Q: The target is the Streptomyces killer toxin-like beta/gamma crystallin domain-containing protein from Actinomycetes.

Target sequence: MKRTVKRSVLSALTTLGAAISLTLVTSPQAHAIDMVECGPSDFLTVNWHIEYGGSWSTEKSCFANAGEFDMDVMGTEWLDSISTGNNRVQWWGDGRWQPDTPIGKNTVYTFPNHPGGVALDWIRIL

Starting minibinder sequence: SAEEKLEMMASGKVTKELIRELMLVKNLVQGSGHEEYKAMIKDADDNGDPEEQKTVLVYIMDALQ

The two are predicted to dock like this:
């Protein structure tokens, strides 16, 4: 029976793991999804609305660059339509990214069977 | 002011400008250099309290002005 364990070997390096991970983030997020002024047809356009405290507000938000944007602001957010522009797009609602095949470029995607919209949590440009 | 915005939200009244400002805060905070604000938002999300989530966003919006 042989015990070859060198327990005197210091494992102090394990206590600094969190600090090391902070130093690995050196680049600005130059390519993250960005909310941009609407107008150019190349941008993703999201028509949505918020229900809050018995009232609602109809919103239009536009985005550029690949990434995911958290649409949660206040109340309940509903997706009304998407115009993809020069982007491939999904949304997160009802616990999944959808549609399974992303909505293609230059597409206006609507919800005729859901006149009140569908649940909206995140928008994604691929 | 944050107090005025919180009173408006507590009364159930929303405006397009308030919503736009909150969205702009979220867009700004996702970038680098806002680690404290990201942590505040994450803490509010982890608590699962919708009121705290809204209050944190309004606080950050006021602090950035």

A: Every structure and binding outcome here is a computed prediction, not a measurement.

Q: With the starting binder as the reference, is replacing its Leu18 with Phe and Met23 with Arg bad news for binding?

A: Yes, predicted binding suffers badly. In the binder's second helix, Leu18 rests on target Met74, while Met23 sits among target Met35, Trp48, Phe69, Met71 and Val73. The variant has no reliable pose. Burying arginine's charge in that hydrophobic pocket is probably costly, though the bulkier Phe18 may contribute.

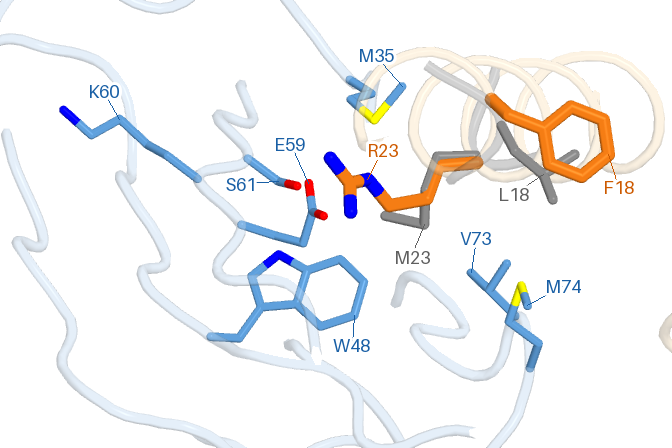
Leu18 to Phe and Met23 to Arg on the reference pose, with old side chains gray, new ones orange and target residues, including Met35, Trp48 and Met74, blue. Each close-up shows one of several predicted models, with close polar atoms joined by dashes; the text counts only contacts that most of the models share.

Q: Do Ile19 to Asn and Met23 to Val leave affinity intact?

A: No, predicted affinity drops sharply. Binder Ile19 lies against target Ile50 and Glu59 in the reference, and the variant cannot be placed with confidence. Asparagine may be too polar there, and valine too short to fill the pocket.

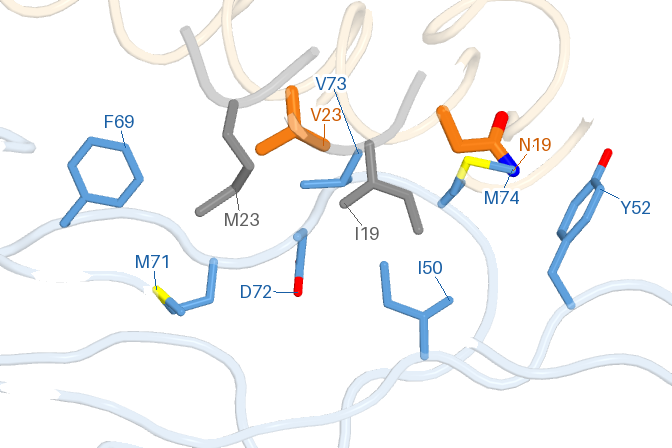
Ile19 to Asn and Met23 to Val on the reference pose, with target Ile50, Phe69 and Val73.

Q: Say the binder gets Met9 to Leu and Ala10 to Lys. Gain, loss, or no real change?

A: No real change is predicted, so the reference stays. In the first helix, Leu9 keeps methionine's backbone hydrogen bond to target Tyr52 and its contact with target Met74. Ala10 only grazes Tyr52, and Lys10 finds no lasting partner. Binder Ile19 loses touch with target Ile50.

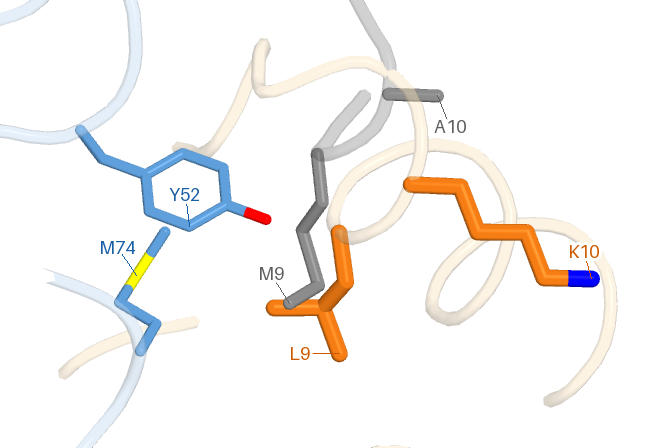
Met9 to Leu and Ala10 to Lys, with target Tyr52 and Met74.

Q: Is Met23 to Thr with Gln30 to Asp an upgrade?

A: No, a large predicted downgrade, with no dependable pose. Binder Gln30 normally hydrogen bonds to the backbone of target Ile33 and leans on target Phe69. Aspartate may not reach as far, and threonine is small and polar for the pocket around position 23.

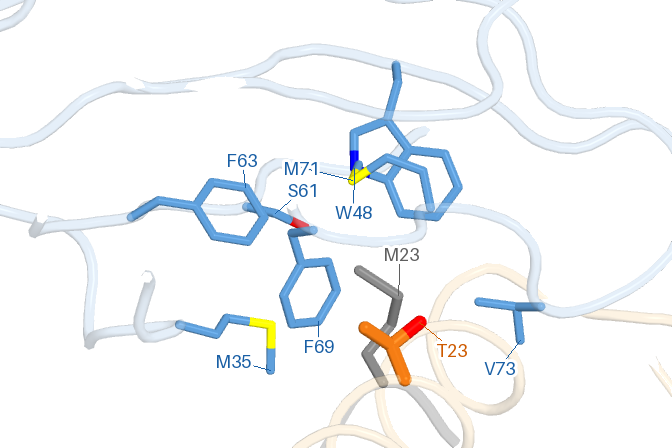
Met23 to Thr on the reference pose, with target Met35, Trp48 and Phe69.

Q: Would Met9 to Tyr with Ile19 to Tyr be a gain or a loss?

A: A predicted loss. Two large rings replace side chains that fit against target Met74, Ile50 and Glu59. Crowding is plausible, but the variant's placement is too uncertain to show it.

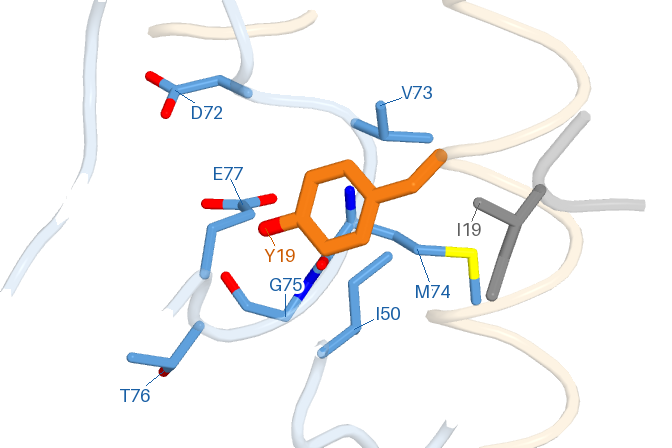
Ile19 to Tyr on the reference pose, with target Ile50, Val73 and Met74.

Q: Up, down, or flat: how do Ile19 to Ser and Asn27 to Lys affect binding?

A: Far down, in the prediction. Binder Asn27 hydrogen bonds to target Asp34 and the backbone of target Met35, and touches Met35 and Phe69. No trustworthy pose emerges, but lysine probably cannot copy that arrangement, and serine offers little of isoleucine's hydrophobic surface.

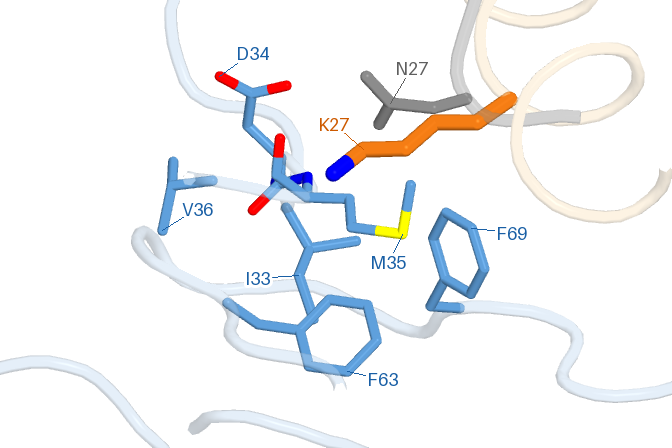
Asn27 to Lys on the reference pose, with target Asp34, Met35 and Phe69.

Q: Are Met23 to Lys and Lys54 to Tyr bad news for binding?

A: Yes, modelled binding suffers greatly, and the pose is unresolved. Lys54, in the binder's fourth helix, hydrogen bonds to target Tyr52 and lies against it and Met74. Tyrosine could disturb that, while Lys23 would bring a charge into the hydrophobic pocket.

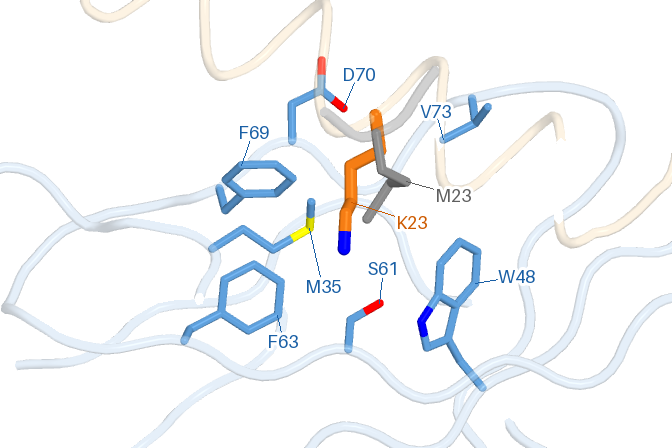
Met23 to Lys on the reference pose, with target Met35, Trp48 and Phe69.

Q: Does affinity survive Lys26 to Glu and Gln30 to Gly?

A: No, computed affinity falls steeply, with no clear pose. Binder Lys26 forms a salt bridge with target Asp70 and hydrogen bonds to the backbones of Asp70 and Asp72. Glutamate would likely repel those acids. Glycine removes the side chain at position 30 and may loosen the helix.

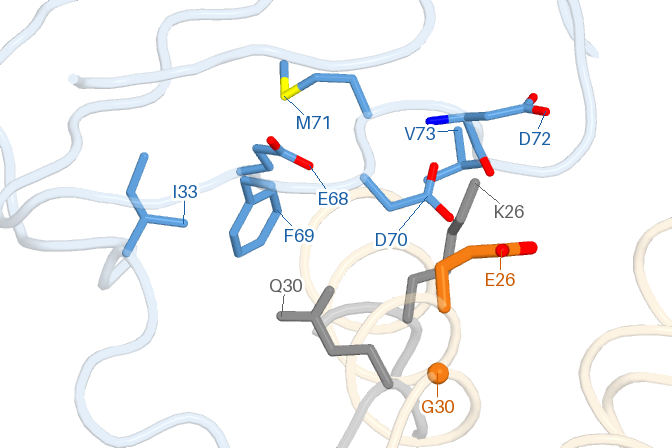
Lys26 to Glu and Gln30 to Gly, with target Ile33, Asp70 and Asp72.

Q: Suppose we make Lys13 to Tyr and Ile19 to Tyr. Gain, loss, or no real change?

A: A predicted loss, without a settled pose. Binder Lys13 sits in a loop and has no stable target contact. Both variants carrying Tyr19 fare worse, which suggests the ring fits poorly near target Ile50, although neither tests it alone.

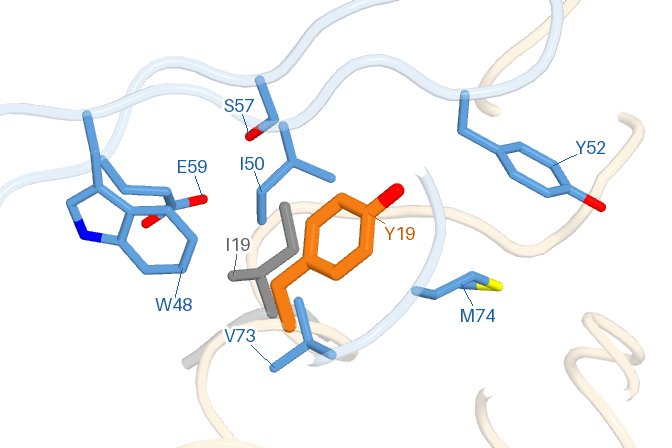
Ile19 to Tyr, with target Trp48, Ile50 and Glu59.

Q: Is Lys16 to Asn with Met23 to His an upgrade?

A: No, a predicted downgrade. Binder Lys16 hydrogen bonds to the backbone of target Thr58 in the reference. The new contacts are uncertain, but that bond may go, and histidine's polar ring may suit the pocket less than flexible methionine.

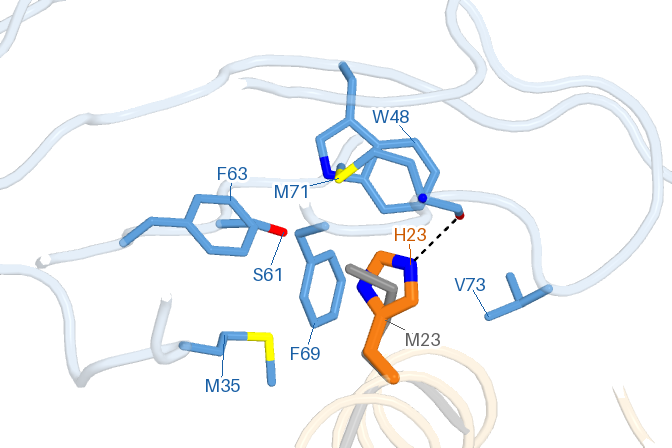
Met23 to His, with target Met35, Trp48 and Phe69.

Q: Would Val14 to Phe with Lys16 to Pro be a gain or a loss?

A: Neither, by prediction, so the starting binder remains the reference. In the binder's loop, Phe14 covers target Tyr52 and Met74 as valine does. Pro16 gives up the bond to target Thr58 and just brushes Glu59. The binder shifts: its Met9 loses both contacts, its Arg20 meets target Met35, and its Asn27 trades a bond to target Asp34 for one to the Asp70 backbone. These changes seem to cancel.

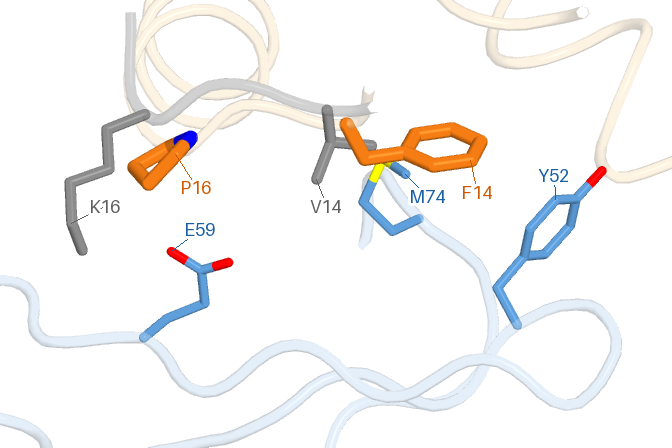
Val14 to Phe and Lys16 to Pro in the new pose, with target Tyr52, Glu59 and Met74.

Q: Up, down, or flat for Met9 to Ile with Lys54 to Pro?

A: Predicted binding goes far up, and this variant becomes the reference. Ile9 keeps the backbone bond to target Tyr52 but leaves Met74, while Pro54 keeps Met74 and leaves Tyr52. As the binder shifts, its Val14 moves from target Tyr52 to Trp56 and Ser57, and its Ile19 reaches target Met74. The gain may come from this reseating, and neither replacement can be credited alone.

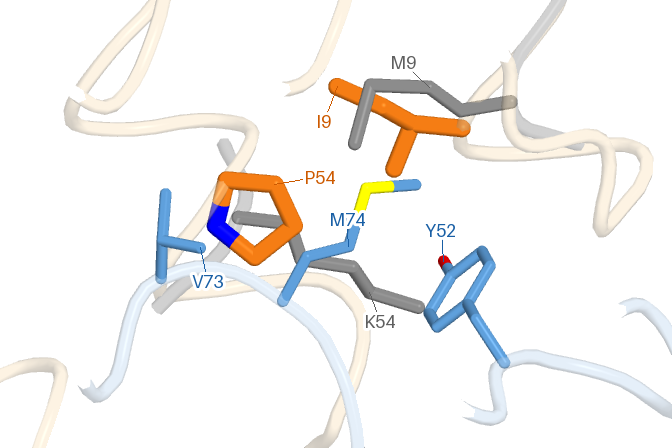
Met9 to Ile and Lys54 to Pro in the new pose, with target Tyr52, Val73 and Met74.

Q: Is Met23 to Leu with Tyr37 to Phe bad news?

A: Yes, predicted binding suffers heavily, and no convincing pose remains. Met23 fills the pocket in the reference, and Tyr37, in the binder's third helix, touches target Leu13. Leucine changes the shape and phenylalanine drops a hydroxyl, but both are mild replacements, and the contacts don't explain so large a loss.

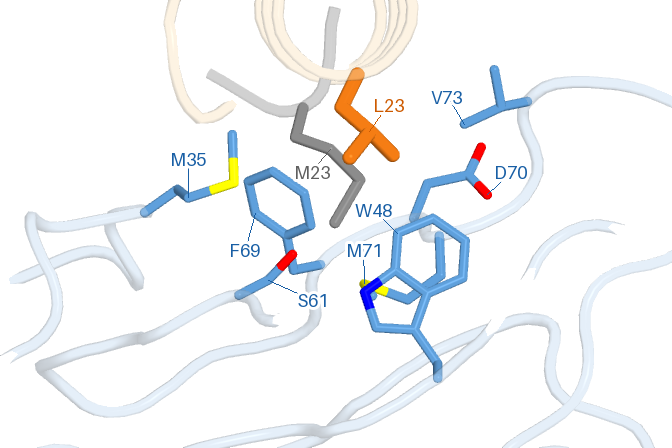
Met23 to Leu, with target Met35, Trp48 and Val73.

Q: Do Lys16 to Ser and Glu52 to Trp leave affinity unchanged?

A: No, predicted affinity increases, making this the reference. Ser16 hydrogen bonds to target Glu59 in place of lysine's bond to the Thr58 backbone. Binder Glu52 touches target Val5, whereas Trp52 has no consistent partner here. The pose moves, so binder Arg20 meets target Met35, binder Asn27 bonds to the target Asp70 backbone, and binder Val14 returns to target Tyr52. Those gains may outweigh the contacts lost at target Ser55 and Trp56.

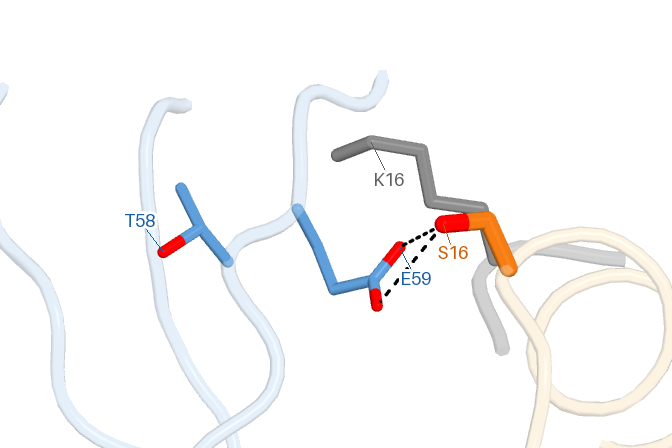
Lys16 to Ser in the new pose, with target Thr58 and Glu59.

Q: Say we add Glu51 to Ile and Gln65 to Ile. Gain, loss, or no real change?

A: A large predicted loss. Binder Glu51 only skims target Tyr52, and neither the terminal Gln65 nor either isoleucine holds on to the target. However, the pose shifts, and binder Gln53 loses its bonds to the backbones of target Asp72 and Val73, along with its packing against Val73. The damage may therefore be indirect.

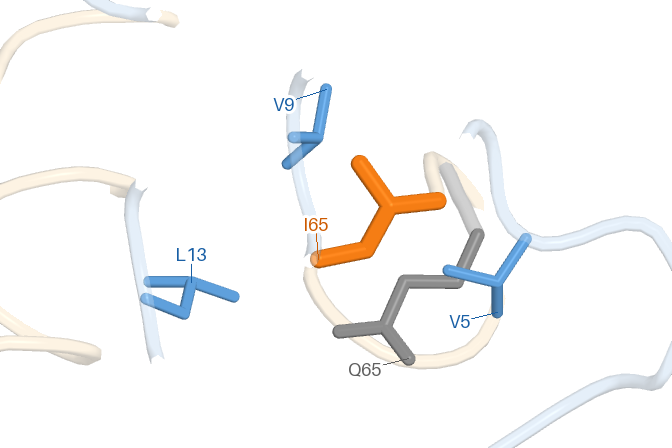
Gln65 to Ile in the new pose, with target Val5, Val9 and Leu13.

Q: Is Asp62 to Glu with Ala63 to Pro an upgrade?

A: No, a severe predicted downgrade. Both positions lie late in the binder's fourth helix, without persistent target contacts before or after. Proline may distort that helix. In the altered pose, binder Gly12 and Val14 gain contacts around target Ser55, but binder Arg20 leaves target Met35 and binder Asn27 leaves target Asp70.

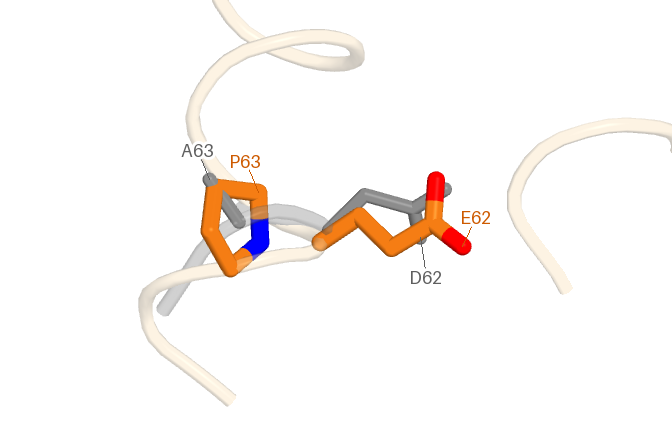
Asp62 to Glu and Ala63 to Pro in the new pose, with no target residue near enough to draw.

Q: Would Asp45 to Ala with Leu57 to Tyr be a gain or a loss?

A: A large loss in modelled binding. Ala45, in the third helix, removes a negative charge near target Asp72, and Tyr57, in the fourth, touches target Val73 as leucine does. Yet the binder moves, perhaps to accommodate the ring. It gains contacts at target Ser55, Ser57 and Met74, but its Arg20 and Asn27 again let go of target Met35 and Asp70.

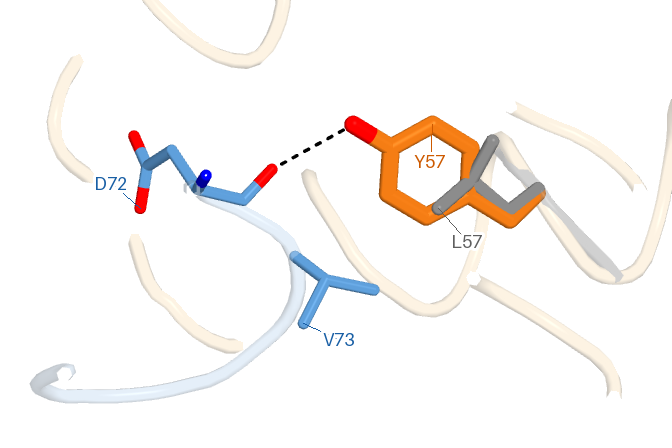
Leu57 to Tyr in the new pose, with target Asp72 and Val73.

Q: Up, down, or flat for Met23 to Leu with Gln30 to Glu?

A: Up, by prediction, and this becomes the reference. The pose shifts, and Leu23 touches the same pocket residues as methionine. Glu30 rests against target Asp70, replacing glutamine's hydrogen bond with a nearby like charge, so the contacts don't readily explain the gain. Leu23 also appears in the much poorer variant with Phe37, so its value may depend on the surrounding sequence.

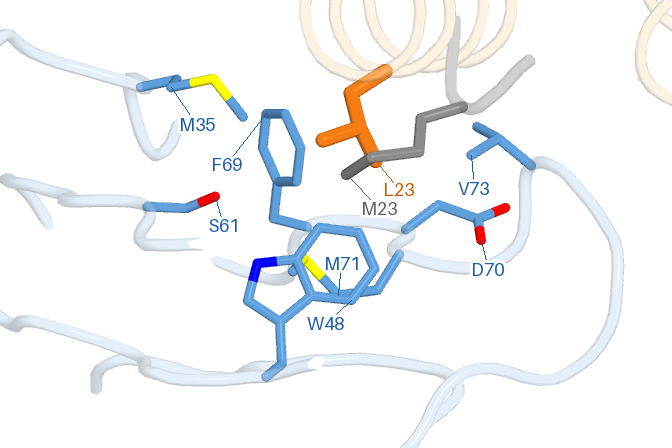
Met23 to Leu, with target Met35, Trp48, Phe69, Met71 and Val73.

Q: Which design comes out best overall?

A: That variant, which is predicted to bind far better than the start. It carries Met9 to Ile, Lys16 to Ser, Met23 to Leu, Gln30 to Glu, Glu52 to Trp and Lys54 to Pro.

Its sequence: SAEEKLEMIASGKVTSELIRELLLVKNLVEGSGHEEYKAMIKDADDNGDPEWQPTVLVYIMDALQ

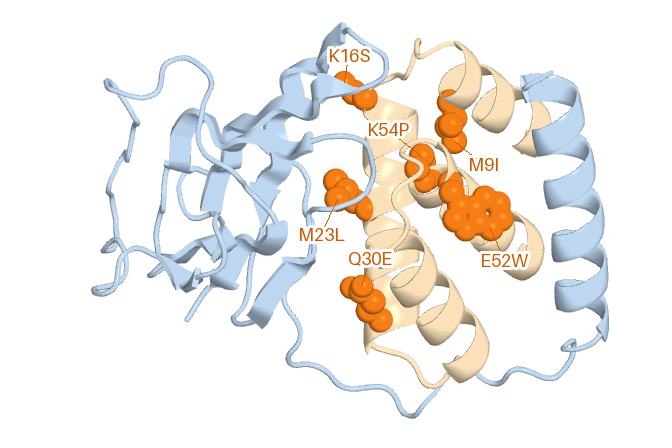
The whole final complex, with the target pale blue, the binder pale orange and side chains that differ from the start as orange spheres.

Q: What does this target want from a binder?

A: The predictions favor a hydrophobic face on the binder's second helix. Leucine or methionine at 23 fills the target pocket of Met35, Trp48, Phe69, Met71 and Val73. Beside it, binder Ile19 covers target Trp48 and Ile50, Leu22 meets target Val73, and Arg20 and Leu24 lie against target Met35. Polar binder residues border this core: Ser16 bonds to target Glu59, Lys26 pairs with target Asp70, and Asn27 bonds to that residue's backbone.

Around target Tyr52 and Met74, the best model uses compact nonpolar side chains, the binder's Ile9, Val14 and Pro54. Binder Gln53 and Leu57 hold the target's Asp72 and Val73 loop. Binder Glu51 forms a salt bridge with target Lys6, while binder Trp52 and Tyr59 rest on target Val9 and Leu13.

Because the replacements come in pairs, individual blame is an inference. Still, the predictions favor avoiding charged, polar or small residues at binder position 23, tyrosine or small polar residues at 19, an acid at 26 and lysine at 27. They also disfavor changes, even distant ones, that pull the binder's Arg20, Asn27 or Gln53 away from the target.